Designing a minibinder against ribosomal protein eS24

The target was eS24, a protein of the small ribosomal subunit, from archaea of the family Thermoproteaceae. Its binding site combined the edge of a strand with a helical region near the end of the chain, where exposed hydrophobic side chains lay among arginines and lysines.

Target sequence: MTRLINVRDNRVISRKEVTMEVWHPGLPTPSRLQLREEVAKALGVDVKQIYVIRVVTEYGRHRSIIEAHVYDDPTVGERVEPLYVKLRNMPKEEARRLGRK

The starting binder, a helical protein of 72 residues: MSEKEKRERLEKIYNRLEEFKEIAEERGDDDAEEHIEFLMDIIEDIFDEGVTENEFRLMVQAVDEVQDLINN

All structures and binding effects described here were computed, not measured.

The binder faced the site with its second and third helices. Its Asp31 hydrogen-bonded to the backbone of target Val55, and its Glu65 to that of target Leu83 and Tyr84. Binder Phe38 and Leu58 rested on target leucines, while binder Asp45, Glu49 and Glu55 formed salt bridges within the target's basic cluster of Lys92, Arg96 and Arg100. Each round mutated the best binder so far, called the template.

Round 1 introduced E34W+E49Y into helix 2, and predicted binding was greatly reduced. Glu34 had only grazed target Arg32, but Glu49 had paired with target Arg96 and Arg100. The variant could not be placed reliably on the target. Trading two acids for bulky rings may have suited this basic surface poorly.

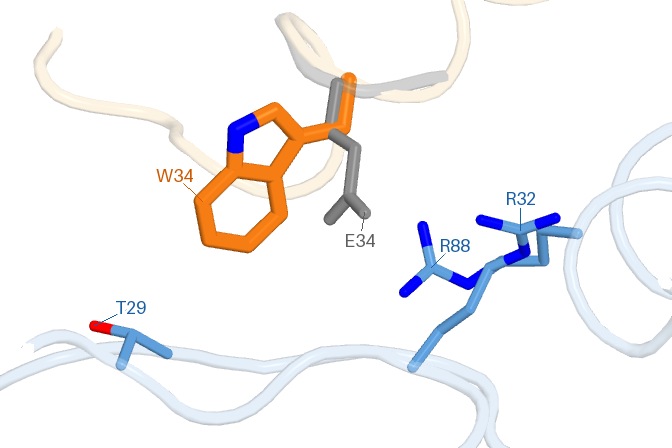
E34W overlaid on the template's pose near target Thr29, Arg32 and Arg88, with the old side chain gray, the new one orange and target residues blue. These views use one predicted model apiece and draw its polar contacts as dashes; the text goes by what most predictions agree on, which may be fewer bonds.

Round 2 made E55S+L58M in helix 3 and ranked worse. Glu55 had formed salt bridges with target Arg96 and Arg100, and Leu58 had lain against target Leu83 and Leu98. Serine removed a charge and methionine added flexibility, but without a trustworthy model of the complex, neither could be singled out.

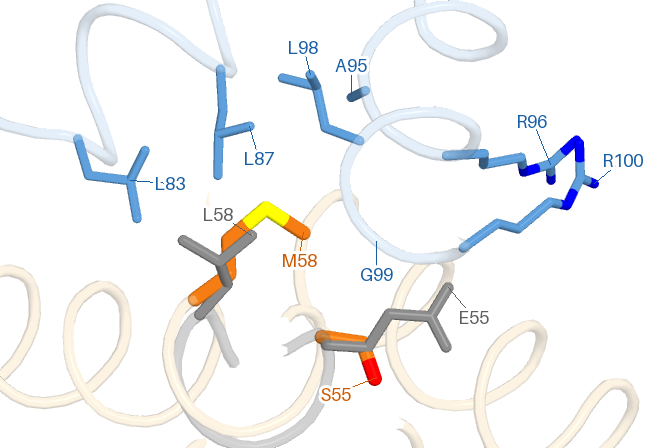
E55S+L58M near target Leu83, Arg96, Leu98 and Arg100.

Round 3 tested H35T in helix 2, and predicted binding was greatly improved. His35 had packed against target Tyr84. Threonine kept that contact and added a hydrogen bond to target Arg88, which also gained contacts with binder Glu34 and Phe38. Binder Asp31 switched its salt bridge from target Arg88 to Arg32, while binder Asp45 lost its link to target Lys92. The small hydroxyl-bearing side chain probably offered Arg88 both room and a partner. This variant became the template.

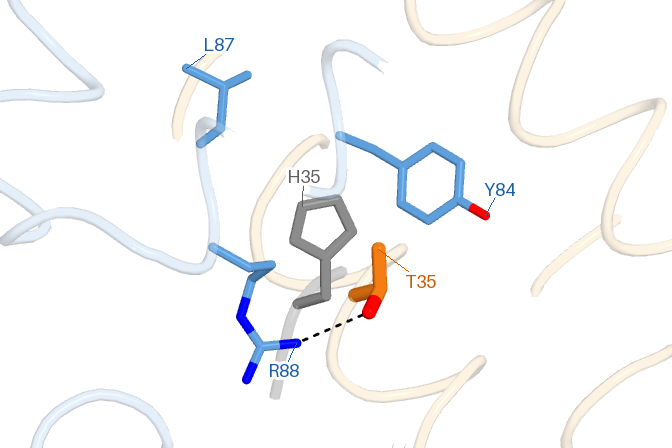
H35T beside target Tyr84, Leu87 and Arg88.

Round 4 combined E34W+T52F+E55S and ranked far worse. Glu34 and Glu55 had formed salt bridges with target Arg88 and Arg100 respectively, and Thr52, in the loop between helices 2 and 3, had hydrogen-bonded to the backbone of target Gly99. No dependable pose emerged, perhaps because several polar contacts were disturbed at once.

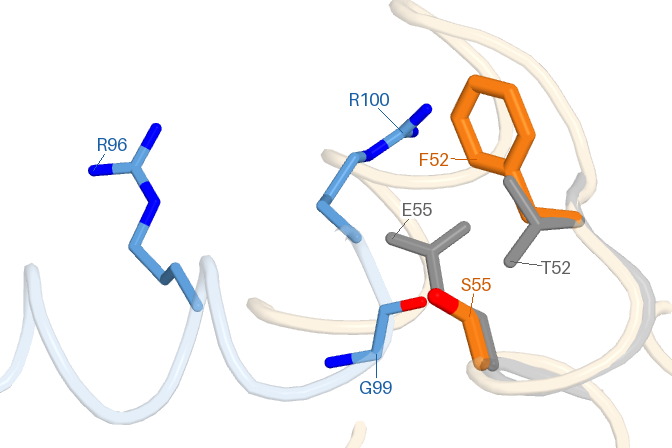
T52F+E55S overlaid on the template's pose near target Arg96, Gly99 and Arg100.

With D45E+E55S in round 5, predicted affinity was lower. The longer acid at position 45, in helix 2, still touched target Arg96 but moved its salt bridge to Arg100. Ser55 made a backbone hydrogen bond with target Gly99 but could not replace glutamate's bridge to Arg100. Reduced charge pairing may explain the decline.

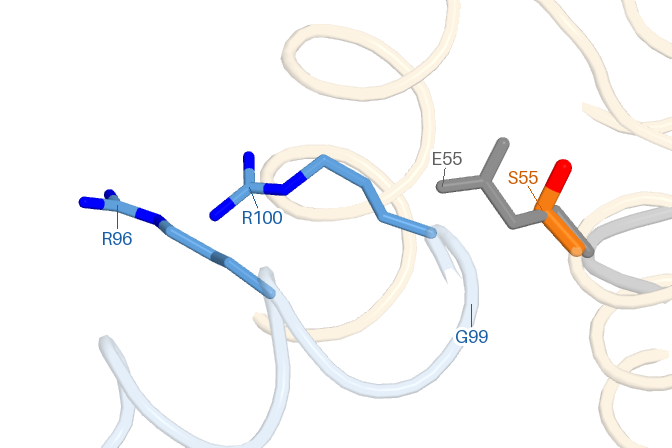
E55S beside target Arg96, Gly99 and Arg100.

Round 6 placed D31M+E49W at opposite ends of helix 2, and the modelled interaction became much weaker. Asp31 had engaged target Arg32 and the Val55 backbone, while Glu49 had paired with target Arg100. The new binding geometry was uncertain, but neither replacement could form a salt bridge.

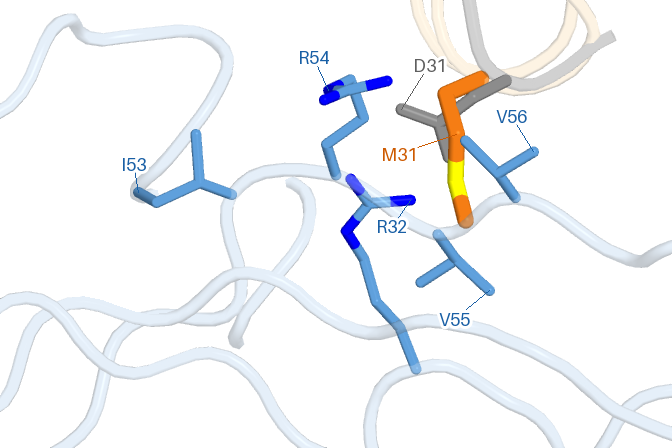
D31M overlaid on the template's pose near target Arg32, Arg54 and Val55.

Round 7, E49Y+L58I+Q61E, ranked far worse. Tyr49 lay against target Arg100 without the former salt bridge. In helix 3, Ile58 still met target Leu83 and Leu98, and Glu61 still met Leu83. The missing charge pair was the clearest difference, although a beta-branched residue at 58 or a new charge beside a leucine could also have contributed.

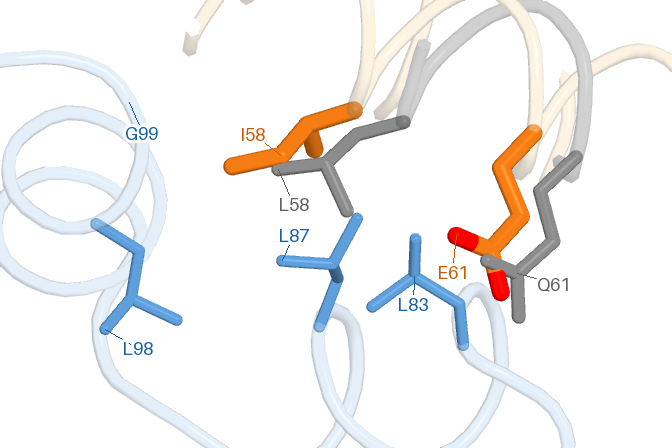
L58I+Q61E near target Leu83, Leu87 and Leu98.

Round 9 is preceded here by round 8, which tested I42Y+L58W and gave much lower predicted affinity. Ile42, in helix 2, had lightly brushed target Leu87, Ala95 and Arg96, and Leu58 had rested on target Leu83 and Leu98. The variant had no reliable placement. Two large rings may have been more than this space could hold.

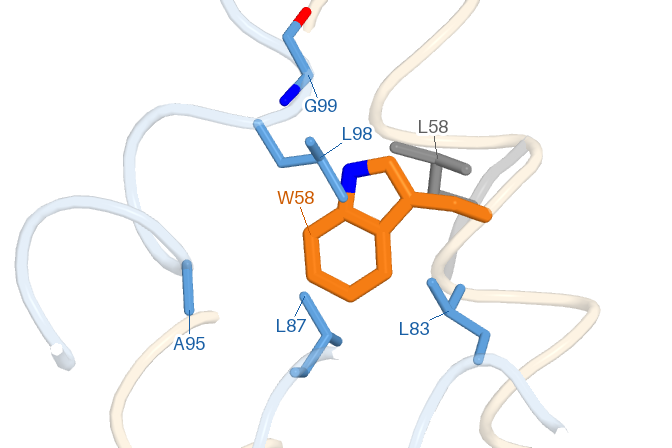
L58W overlaid on the template's pose near target Leu83, Leu87, Ala95 and Leu98.

In round 9, D31W+G50Q+Q61V greatly reduced predicted binding. Trp31 spread across the target strand and hydrogen-bonded to the backbone of Ile53, but gave up aspartate's bonds to target Arg32 and Val55. Gln50 preserved the binder loop's backbone hydrogen bond to target Arg100, and Val61 stayed against target Leu83. Broader packing apparently did not compensate for the lost polar contacts, though the effect of D31W was not isolated.

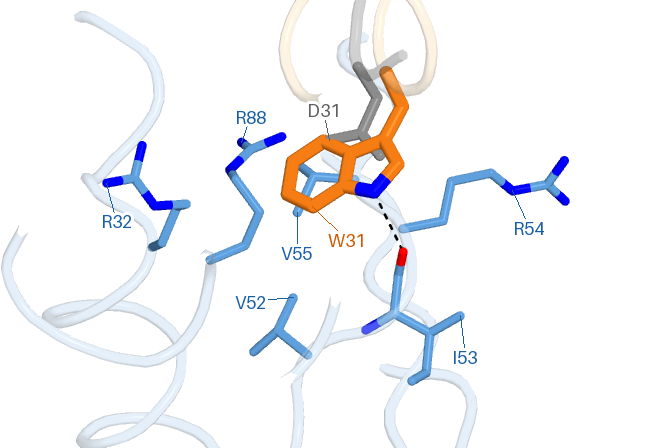
D31W beside target Arg32, Ile53, Arg54, Val55 and Arg88.

Round 10 introduced F38H+E65P and ranked far worse. Phe38, midway along helix 2, had nestled among target Leu87, Arg88, Lys92 and Ala95. Glu65, in helix 3, had hydrogen-bonded to the backbone of target Leu83 and Tyr84. The complex could not be modelled with confidence. Histidine offers less hydrophobic surface, and proline both removes the carboxylate and tends to break helices, so either could have been responsible.

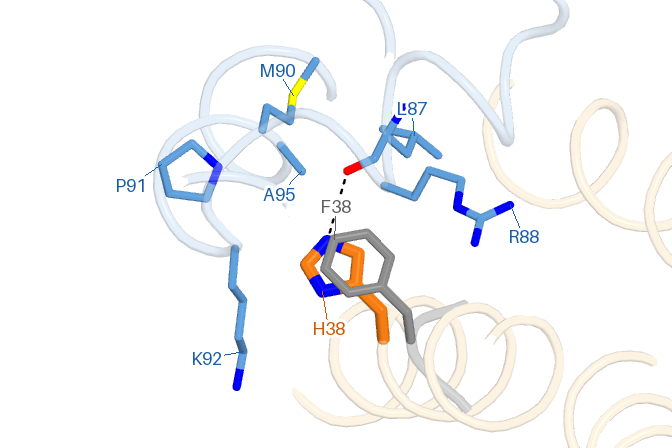
F38H among target Leu87, Arg88, Lys92 and Ala95.

After D31S+T35G in round 11, the modelled interaction was much weaker. Asp31 had held target Arg32 and Val55, and Thr35 had contacted target Tyr84 and Arg88. No convincing pose remained. Serine lacks aspartate's charge and reach, while glycine has no side chain and may also have loosened helix 2.

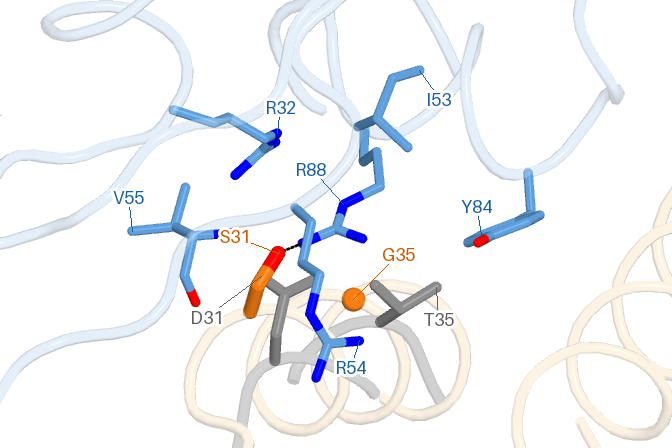
D31S+T35G near target Arg32, Val55, Tyr84 and Arg88.

Round 12 tried D45M+E65Y, and predicted affinity was far lower. Asp45 had paired with target Arg96, and Glu65 had bonded to the backbone at target Leu83 and Tyr84, where a helix begins. Such exposed amide groups suit a carboxylate, which tyrosine would imitate poorly. That explanation remained tentative because the variant's position was unresolved.

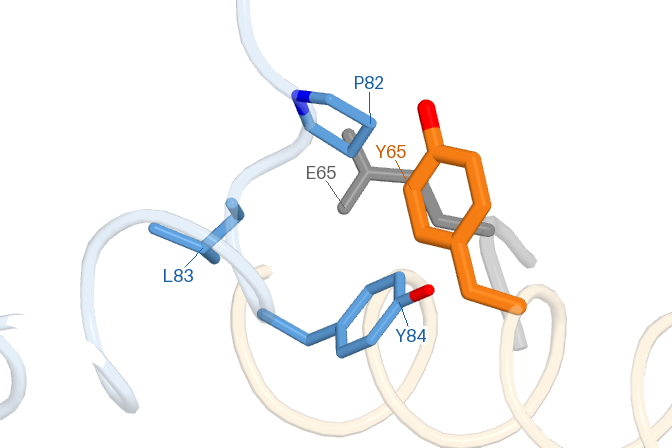
E65Y beside target Pro82, Leu83 and Tyr84.

Round 13 made D31K+L58F, which ranked far worse. Lysine put a positive charge where aspartate had paired with target Arg32, and phenylalanine put a rigid ring where leucine had met target Leu83 and Leu98. Repulsion and crowding were both plausible, but there was no reliable structure to distinguish them.

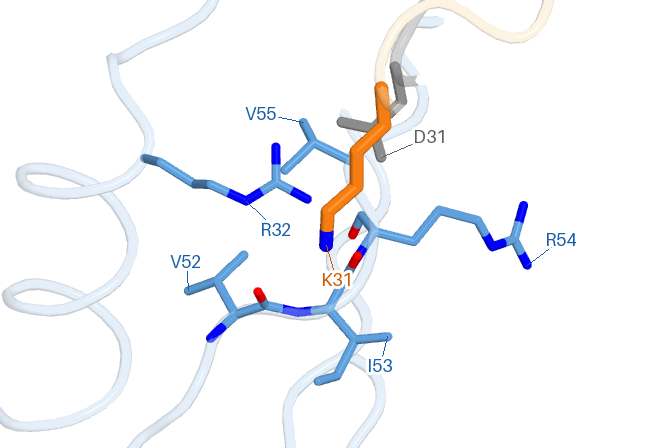
D31K overlaid on the template's pose near target Arg32, Arg54 and Val55.

Round 14 tested A62D alone, and predicted binding was sharply reduced. Ala62, in helix 3, had made only glancing contact with target Leu83, and the variant had no well-defined pose. Aspartate probably forced a charge against a hydrophobic surface, where shedding its water would be costly. Even a position with little contact can restrict the choice of side chain.

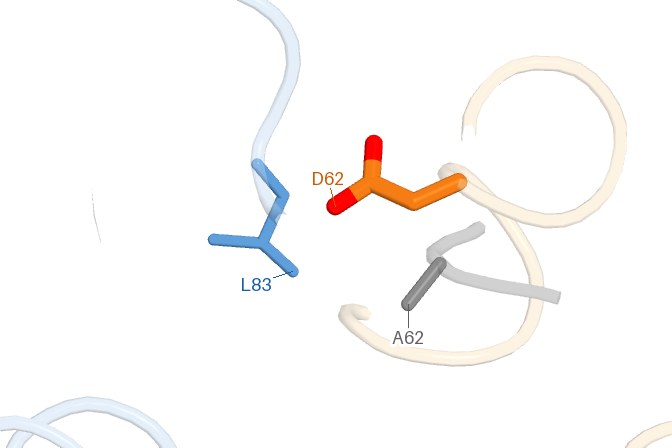
A62D beside target Leu83.

Round 15 put D41G+I46Q+E49P into helix 2 and ranked far worse. Asp41 and Glu49 had formed salt bridges with target Lys92 and Arg100 respectively, while Ile46 had just reached Arg100. The binder could no longer be positioned confidently. Besides removing two acids, glycine and proline may have destabilized the helix.

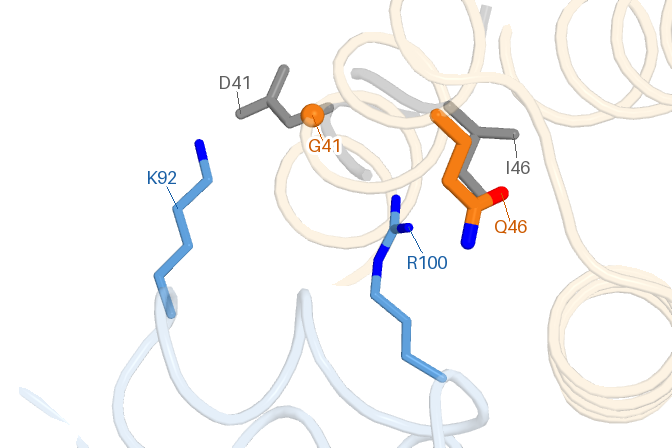
D41G+I46Q near target Lys92 and Arg100.

Round 16 introduced A32L+N71D, and predicted affinity was higher. Neither position 32 in helix 2 nor position 71 at the end of helix 3 touched the target consistently, before or after mutation, so the contacts did not explain the gain. An effect on the binder's own packing or net charge was possible. Both mutations entered the template.

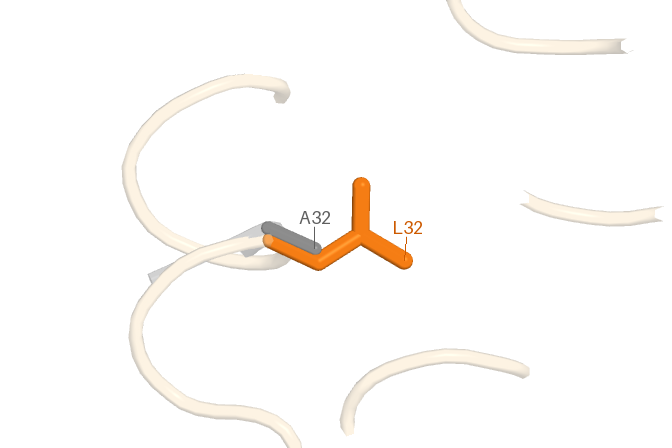
A32L, with no target residue close enough to be drawn.

With L58M+Q61R in round 17, the modelled interaction became much weaker. Leu58 and Gln61 had both leaned on target Leu83, with Leu58 also reaching Leu98. The variant yielded no dependable pose. An added arginine may have been unwelcome near so basic a surface, although it was not tested alone.

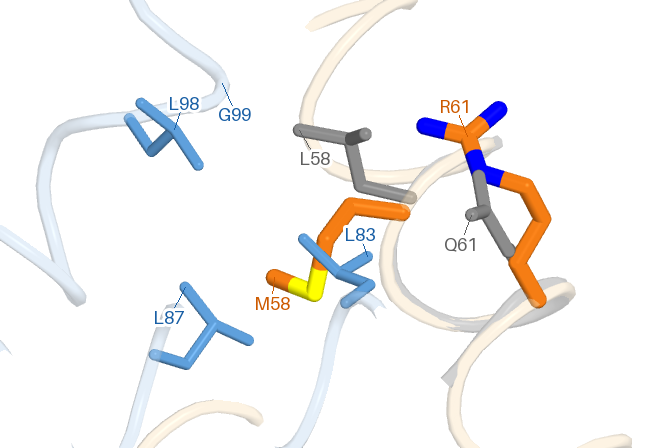
L58M+Q61R overlaid on the template's pose near target Leu83, Leu87 and Leu98.

Round 18 tested L58M+A62S, and predicted binding was improved. Met58 kept leucine's contacts with target Leu83 and Leu98 and extended to Leu87. Ala62 had packed against target Leu83 in the template, whereas Ser62 only skimmed that patch. Elsewhere, binder Asp45 and Glu49 regained salt bridges with target Lys92 and Arg96 respectively. Flexible methionine may have fitted the leucine cluster well, but L58M had also appeared in two variants that ranked worse, so any benefit seemed to depend on its companions. The pair was carried forward.

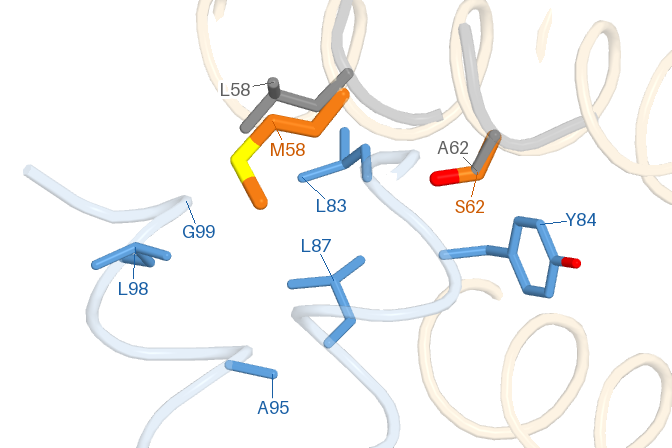
L58M+A62S near target Leu83, Tyr84, Leu87 and Leu98.

Round 19 combined I42L+T52I+E55S and ranked better. Leu42 retained contact with target Lys92 and Arg96 and added Ala95. Ile52 stayed against target Arg100 but lost threonine's hydrogen bond to Gly99. Ser55 kept the backbone hydrogen bond to target Gly99 while giving up salt bridges to Arg96 and Arg100, both of which remained paired with binder Glu49. That glutamate also gained packing and a backbone hydrogen bond with target Arg100. Better packing may have outweighed the polar losses, but no single mutation could be credited. All three were kept.

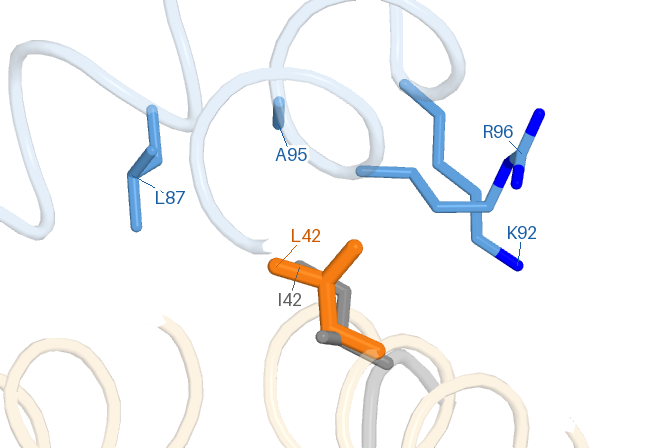
I42L among target Leu87, Lys92, Ala95 and Arg96.

The best design overall therefore carried A32L+H35T+I42L+T52I+E55S+L58M+A62S+N71D. It ranked far better than the starting binder, and its interface was predicted with confidence.

Final sequence: MSEKEKRERLEKIYNRLEEFKEIAEERGDDDLEETIEFLMDLIEDIFDEGVIENSFRMMVQSVDEVQDLIDN

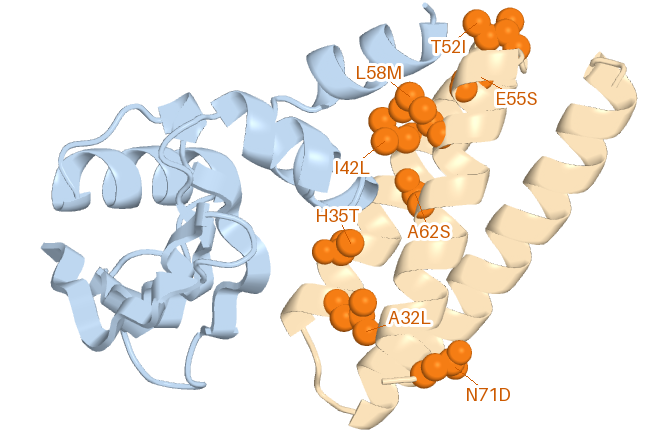
The final complex, with the target pale blue, the binder pale orange and side chains that differ from the start shown as orange spheres.

Taken together, the predictions favored a binder with moderately sized hydrophobic residues flanked by well-placed acids. Binder Phe38, Leu42 and Met58 covered the target's leucines, Ala95 and the stems of nearby basic side chains. Binder Asp31 engaged target Arg32 and the strand edge, binder Glu65 met the backbone of target Leu83 and Tyr84, and binder Asp45 and Glu49 paired with the target's basic cluster. The acid at binder position 55 was dispensable in the final setting. The clearest single preference was for threonine over histidine at binder position 35, where a small hydrogen-bonding side chain could meet both target Tyr84 and Arg88.

The predictions also favored keeping binder position 62 small and uncharged, as alanine or serine. The remaining cautions came from combined mutations and were less certain: avoid replacing the binder's acids at 31, 49 and 65, placing aromatic rings at 34, 42 or 58, adding a positive charge at 31 or 61, or putting glycine or proline into the helices that face the target.